User: The target is small ribosomal subunit protein bS20 from Legionella pneumophila subsp. pneumophila.

Target sequence: MANIKSAIKRARQNVKLRQHNASARSMYRTYIKNVLKAVESGDQEAARAAYTKAQPVIDKAANKGLIHKNKAARIKGRLVARLKAMAA

Starting nanobody, numbered sequentially: DVQLVESGGGLVQAGGSLGLSCAASGTIDDGGLMGWYRQAPGKQREMVATSNKNGKLTYADSAKGRFTISRDNAKNTVYLQMNSLKPEDTAVYYCNYFGLEGEDDVADYWGQGTQVTVSS

A model of the two together, with the target as the first chain:
Amino acid sequence: MANIKSAIKRARQNVKLRQHNASARSMYRTYIKNVLKAVESGDQEAARAAYTKAQPVIDKAANKGLIHKNKAARIKGRLVARLKAMAA
Amino acid sequence: DVQLVESGGGLVQAGGSLGLSCAASGTIDDGGLMGWYRQAPGKQREMVATSNKNGKLTYADSAKGRFTISRDNAKNTVYLQMNSLKPEDTAVYYCNYFGLEGEDDVADYWGQGTQVTVSS
Repeated sequence: MANIKSAIKRARQNVKLRQHNASARSMYRTYIKNVLKAVESGDQEAARAAYTKAQPVIDKAANKGLIHKNKAARIKGRLVARLKAMAA
Repeated sequence: DVQLVESGGGLVQAGGSLGLSCAASGTIDDGGLMGWYRQAPGKQREMVATSNKNGKLTYADSAKGRFTISRDNAKNTVYLQMNSLKPEDTAVYYCNYFGLEGEDDVADYWGQGTQVTVSS
């Protein structure tokens, strides 16, 4: 088959991968921002609920290589520590 | 690295007023949540007042009506005006920055604290 057809296939796959990664990164940022917004409101229950939803999204971002697993662990630790400070 | 530096603490008589300020040294990418927390001897640190990047303010019940938080995003500085001070306001007051840092990280920076002492 001509090299042009292979190049078109690879280009289409690259666009699809870029769109998928951008969507996953946007979703990750949205869930983190939702935790930050709940913390900003002072509503401890809302912040805990937002973190419960964000935790698997953070884990998936690490599993997909969007962030390093050590960074994911640090972020979760910081968010949990913030939630505990609100409970006091 | 960002450092938060508090100033304005001191000794004041009950009924008096103090203004605190907190400036960030270094660059903060995102104007996240800034605020004031306090810790009295033998007690846990508690929120006093916070300001988000959009100007939304949150106050603890103990601060409402007496304390006013304000924020200058251009200077990365947050202020706490404390009026009608009471001896129970005696504590170390800490500045905090909590927010998104860069594209994919979370910052949680604390100052060293400034002592506020309210004598009766």

All structures and binding effects here are computed, not observed.

In the first step, is the nanobody with Gly31→Ile, Lys53→His and Glu103→Tyr an upgrade or a downgrade?

Model: A predicted upgrade, and it becomes the working design. Gly31 in CDR1 and Lys53 in CDR2 have no steady contacts, whereas Ile31 rests against target Lys33, Leu36 and Lys37, and His53 hydrogen-bonds to target Glu40. In CDR3, Tyr103 keeps a backbone bond to target Arg29 and also leans on it. The new contacts plausibly help, though no single mutation can take the credit.

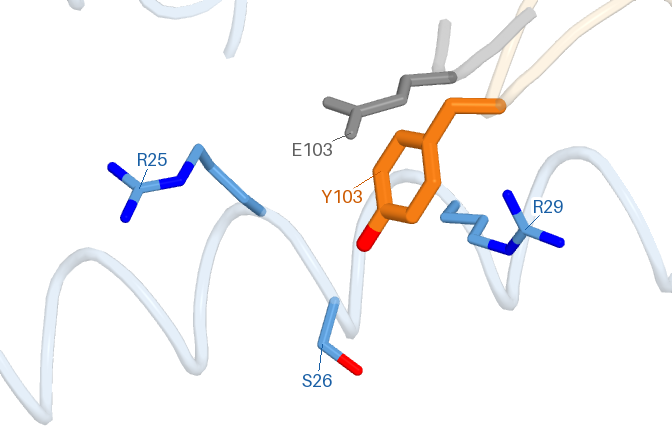
Glu103→Tyr near target Arg25, Ser26 and Arg29, with the old side chain gray, the new orange and target residues blue. The close-ups each come from a single predicted structure, whose polar contacts are dashed; the text follows the consensus of the predictions, so the two can differ.

User: Does Asp104→Val make the binder less sticky?

Model: Yes, it is predicted to be less sticky, so the working design stays. Valine keeps the backbone bond to target Tyr28 and touches Arg25 and Ile67, but forfeits the salt bridge to Lys71. Nonpolar contact seems a poor substitute for that pairing.

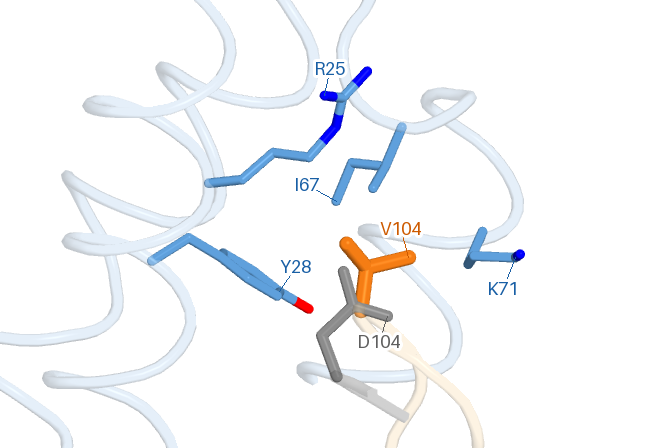
Asp104→Val among target Arg25, Tyr28, Ile67 and Lys71.

User: How does binding shift with Leu33→Thr, Val106→Thr and Asp108→Gly?

Model: Sharply downward in the prediction, with no reliable pose. In the working design, Leu33 touches target Glu40, Val106 sits against Ile75 and Leu79, and Asp108 pairs with Arg82. Losing both hydrophobic surface and charge may be too much.

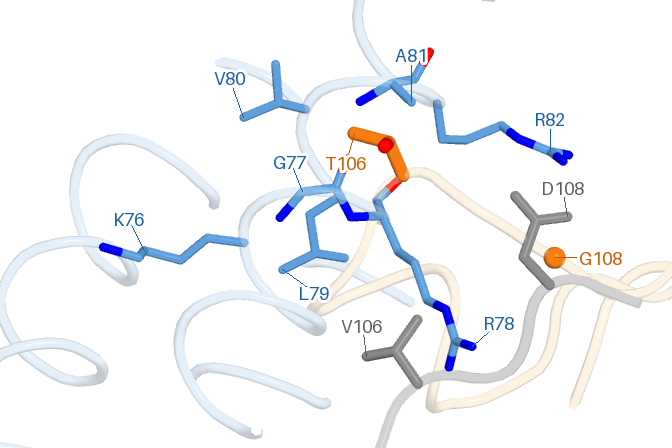
Val106→Thr and Asp108→Gly, overlaid on the earlier pose near target Arg78, Leu79 and Arg82.

User: Would Leu100→Ile mature affinity?

Model: No, it severely erodes predicted affinity. This CDR3 side chain moves from target Leu36 to Ile32, while binder Gly32 and His53 lose their backbone bonds to Glu40. Branching nearer the backbone may unsettle the neighbouring loops.

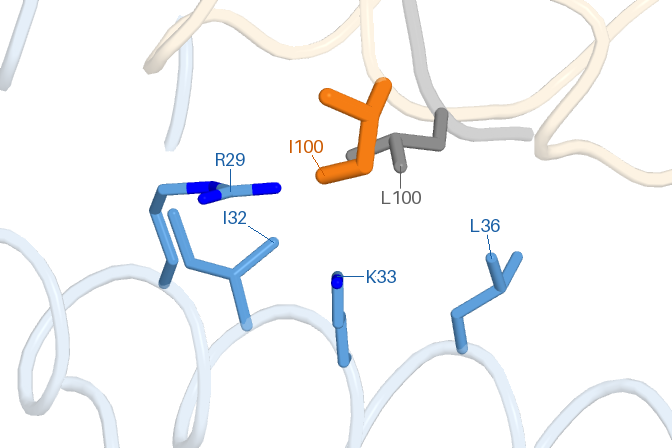
Leu100→Ile near target Ile32, Lys33 and Leu36.

User: What do Asn96→Gly, Tyr103→Trp and Asp104→Glu do to the bound state?

Model: The modelled complex is strongly destabilised, and its pose is uncertain. Glycine cannot reproduce Asn96's side-chain bond to target Arg82, tryptophan adds bulk beside Arg29, and glutamate lengthens the partner of Lys71. Which matters most is unresolved.

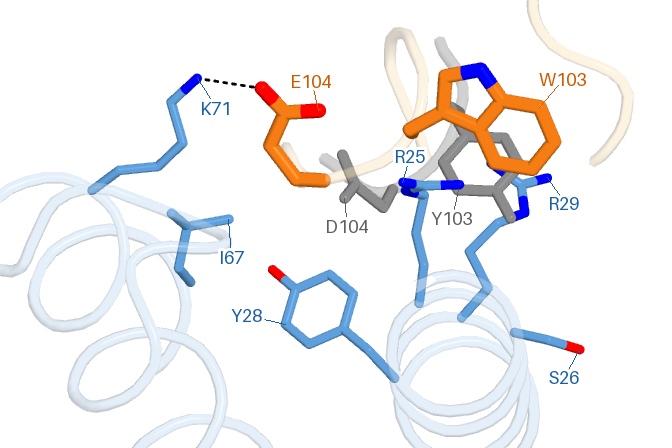
Asp104→Glu and Tyr103→Trp near target Tyr28, Arg29 and Lys71.

User: Is Leu33→Trp with Tyr103→Gln an upgrade or a downgrade?

Model: A large predicted downgrade. Trp33 reaches beyond target Glu40 to Leu36 and Val39, and Gln103 keeps the backbone bond to Arg29. However, binder Gly32 and His53 lose their hydrogen bonds to Glu40, perhaps displaced by the bulky ring.

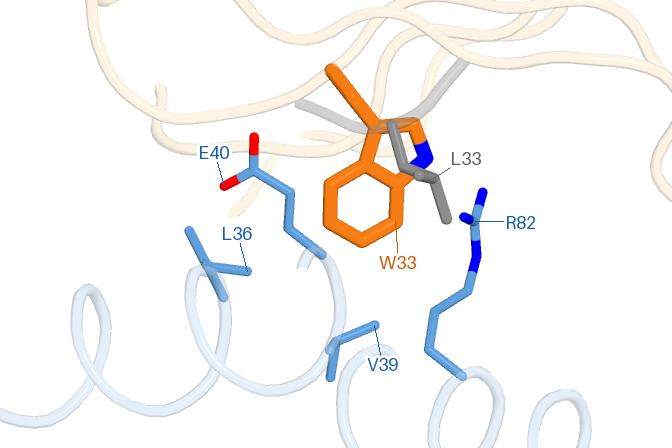
Leu33→Trp near target Leu36, Val39 and Glu40.

User: Does Asp30→Ser cost any stickiness?

Model: No, the binder is predicted to be stickier, and this becomes the working design. Neither residue at this CDR1 position steadily touches the target, but neighbouring Ile31 now reaches target Glu40. Any benefit appears indirect, possibly through loop positioning.

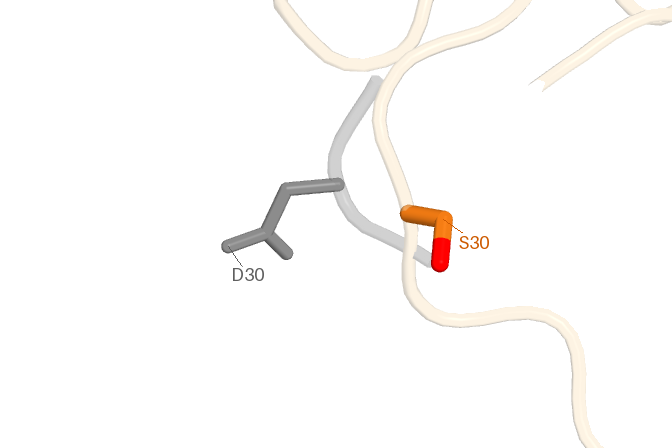
Asp30→Ser, with no target residue close enough to draw.

User: Does binding shift with Ile31→Gly and Gly99→Gln?

Model: Predicted binding falls steeply, leaving no convincing pose. Glycine removes the side chain lying across target Lys33, Leu36, Lys37 and Glu40. Glutamine adds bulk in CDR3 where Gly99 only grazes Leu36. Either could be responsible.

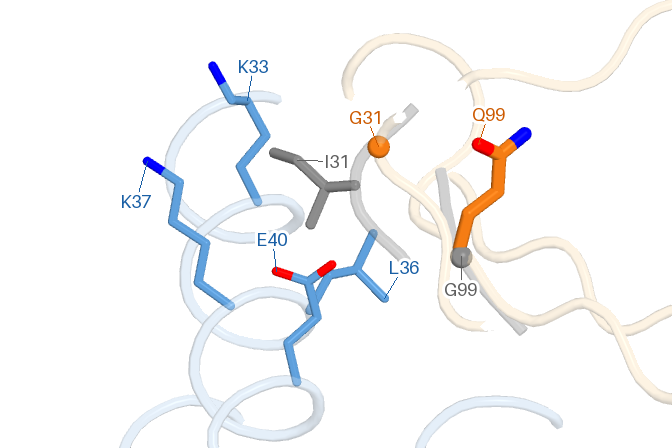
Ile31→Gly and Gly99→Gln, overlaid on the earlier pose near target Lys33, Leu36, Lys37 and Glu40.

User: Is Val106→Tyr an affinity-maturing change?

Model: No, expected affinity drops greatly, and no dependable pose emerges. Val106 nestles against target Ile75 and Leu79, with a backbone bond to Arg78. That space probably cannot accommodate tyrosine's ring.

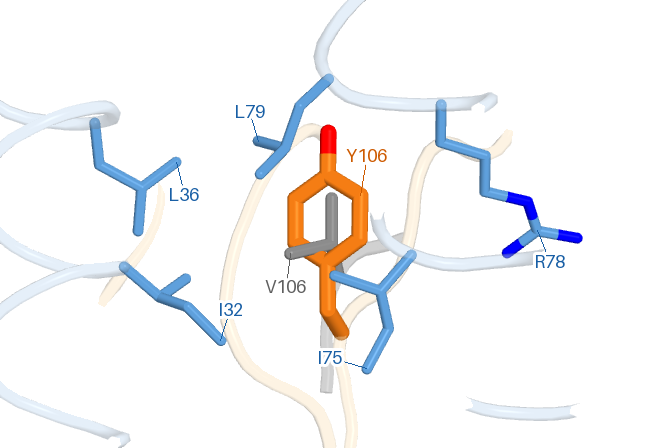
Val106→Tyr near target Ile75, Arg78 and Leu79.

User: How do His53→Lys, Tyr103→Trp and Asp104→Met affect the bound state?

Model: They are predicted to destabilise it greatly. Lys53 loses histidine's hold on target Glu40, despite its complementary charge. Trp103 preserves tyrosine's contacts, while Met104 trades salt bridges with target Arg25 and Lys71 for contacts including Leu66 and Ile67. The lost polar interactions are likely contributors.

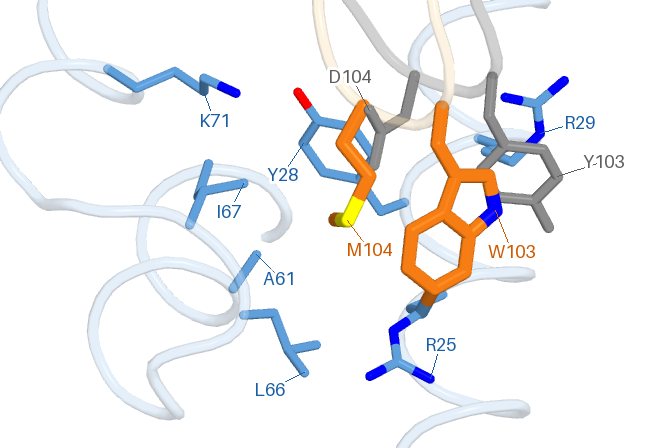
Asp104→Met and Tyr103→Trp near target Arg25, Arg29, Ile67 and Lys71.

User: Upgrade or downgrade for the next step, Asp108→Ser?

Model: A major downgrade in the predictions. Asp108 lies against target Arg78 and forms a salt bridge with Arg82, whereas serine hardly reaches either. Binder Ile31 and His53 also lose contacts, suggesting that aspartate helps seat the whole nanobody.

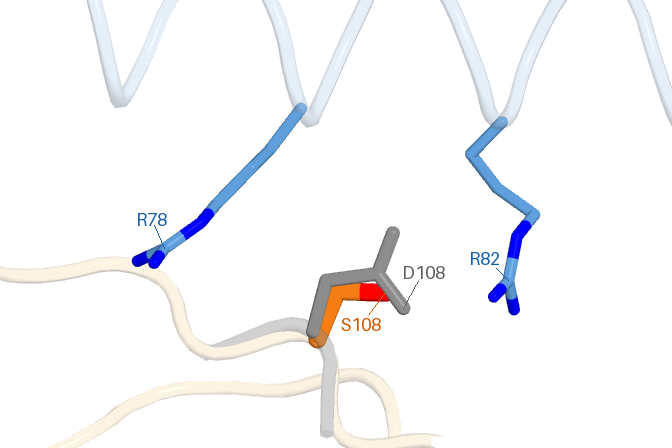
Asp108→Ser beside target Arg78 and Arg82.

User: Is the binder less sticky with His53→Tyr and Val106→Gln?

Model: Yes, far less by prediction, with no trustworthy pose. Tyrosine replaces the histidine bonded to target Glu40, and glutamine brings a longer, polar side chain to hydrophobic Ile75 and Leu79. Both are plausible mismatches.

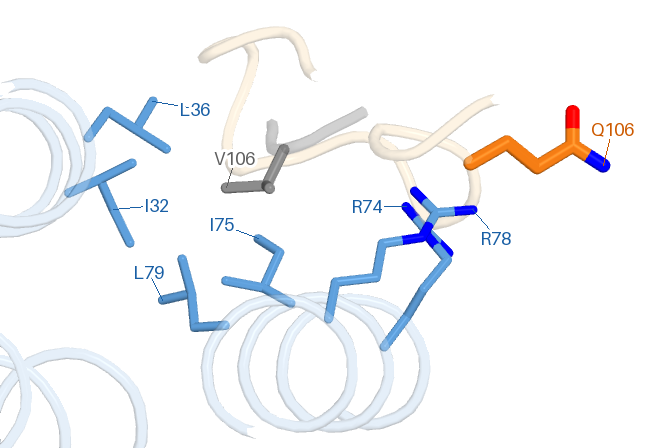
Val106→Gln, overlaid on the earlier pose near target Ile75, Arg78 and Leu79.

User: Which way does binding move with Leu33→Phe, Gly99→Lys and Tyr103→His?

Model: Computed binding moves far downward, without a settled pose. The mutations add bulk beside target Glu40, put a charge near Leu36 and shrink the ring against Arg25 and Arg29. Their effects cannot be separated.

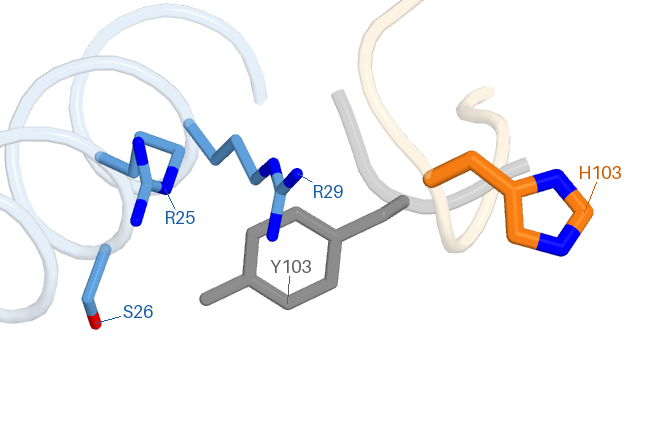
Tyr103→His near target Arg25, Ser26 and Arg29.

User: Would Glu101→Asp with Asp108→Ala mature affinity?

Model: No, predicted affinity erodes badly. CDR3 position 101 has no steady contact either way, while Ala108 gives up target Arg78 and Arg82. The earlier serine result makes position 108 the likelier cause.

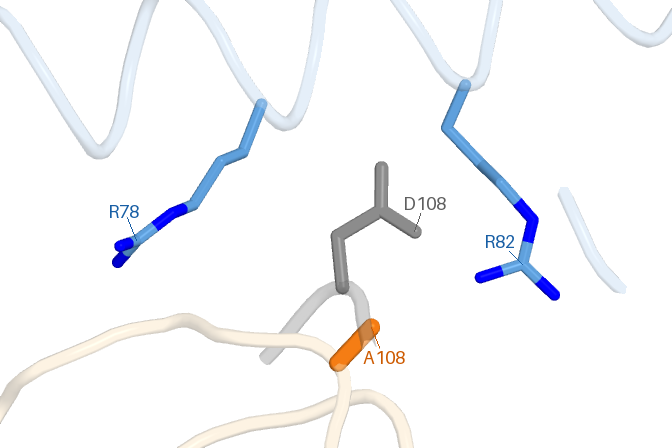
Asp108→Ala near target Arg78 and Arg82.

User: How does the bound state respond to Asn96→Trp and Tyr103→Asp?

Model: It is stabilised in the prediction, making this the working design. Trp96 replaces a hydrogen bond to target Arg82 with packing against it, and Asp103 forms a salt bridge with Arg29. Aromatic rings and carboxylates both suit arginine, so either may help. Binder Val106 also reaches target Leu36. Binder Tyr37 and Asp108 lose their bonds to Arg82, so those are apparently dispensable here.

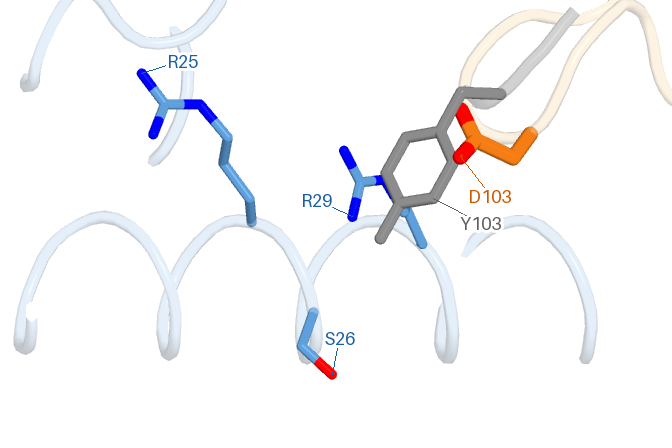
Tyr103→Asp near target Arg25, Ser26 and Arg29.

User: Is Val106→Pro an upgrade or a downgrade?

Model: A steep predicted downgrade. Proline retains target Ile75, Leu79 and the backbone bond to Arg78, but loses Leu36. Binder Phe98 leaves Arg78 and Leu79, and Asp104 loses its backbone bond to Tyr28. The rigid ring may distort CDR3 more than newly gained salt bridges can offset.

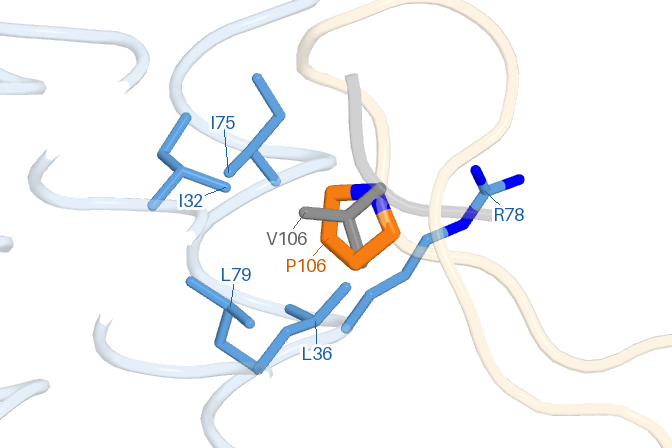
Val106→Pro near target Leu36, Ile75, Arg78 and Leu79.

User: Does Asp103→Asn reduce stickiness?

Model: No, predicted stickiness is about equal, and the working design keeps aspartate. Asparagine exchanges the salt bridge to target Arg29 for a hydrogen bond to Lys33, suggesting that a negative charge is optional here.

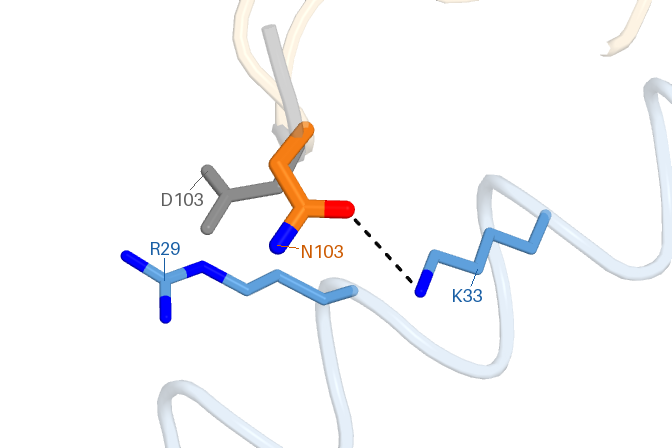
Asp103→Asn near target Arg29 and Lys33.

User: How does binding shift, if at all, with Gly32→Leu?

Model: It is expected to shift far downward. Leucine touches target Leu36 but loses glycine's backbone bond to Glu40, and binder Ile31 comes away from Lys33, Leu36 and Lys37. CDR1 seems to need glycine's small size or flexibility.

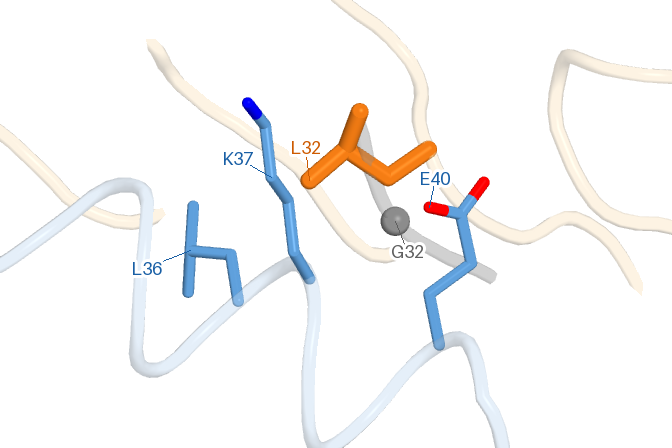
Gly32→Leu near target Leu36, Lys37 and Glu40.

User: Which design is best overall, and what does this target want?

Model: The working design carrying Asp30→Ser, Gly31→Ile, Lys53→His, Asn96→Trp and Glu103→Asp, which has a confidently modelled interface and is predicted to bind far better than the start.

Final sequence: DVQLVESGGGLVQAGGSLGLSCAASGTIDSIGLMGWYRQAPGKQREMVATSNHNGKLTYADSAKGRFTISRDNAKNTVYLQMNSLKPEDTAVYYCWYFGLEGDDDVADYWGQGTQVTVSS

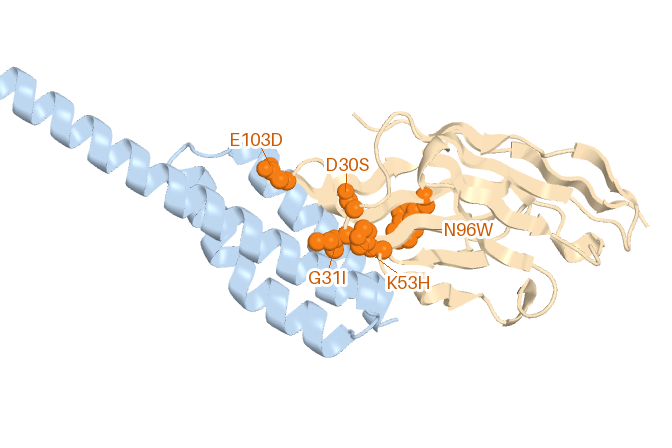
The final complex, with the target pale blue, the binder pale orange and side chains that differ from the start as orange spheres.

The predictions favor hydrophobic side chains fitted closely to the target's helices: binder Ile31 and Leu100 against Lys33 and Leu36, Phe98 against Leu36, Val39 and Leu79, and compact Val106 against Leu36, Ile75 and Leu79. Around target Glu40, they favor backbone bonds from binder Gly32 and His53, with Leu33 alongside.

The target's basic residues are met by binder Asp104 at Lys71, Asp105 at Arg74, Asp108 at Arg78 and Trp96 at Arg82, although some of these are never tested alone. Binder position 103 accepts aspartate or asparagine, and serine is preferred to aspartate at 30.

The predictions argue against bulk at binder position 32, isoleucine at 100, tyrosine or proline at 106, and removing the acid at 104 or 108. Extra contacts seldom compensate when the loops lose their hold around target Leu36 and Glu40.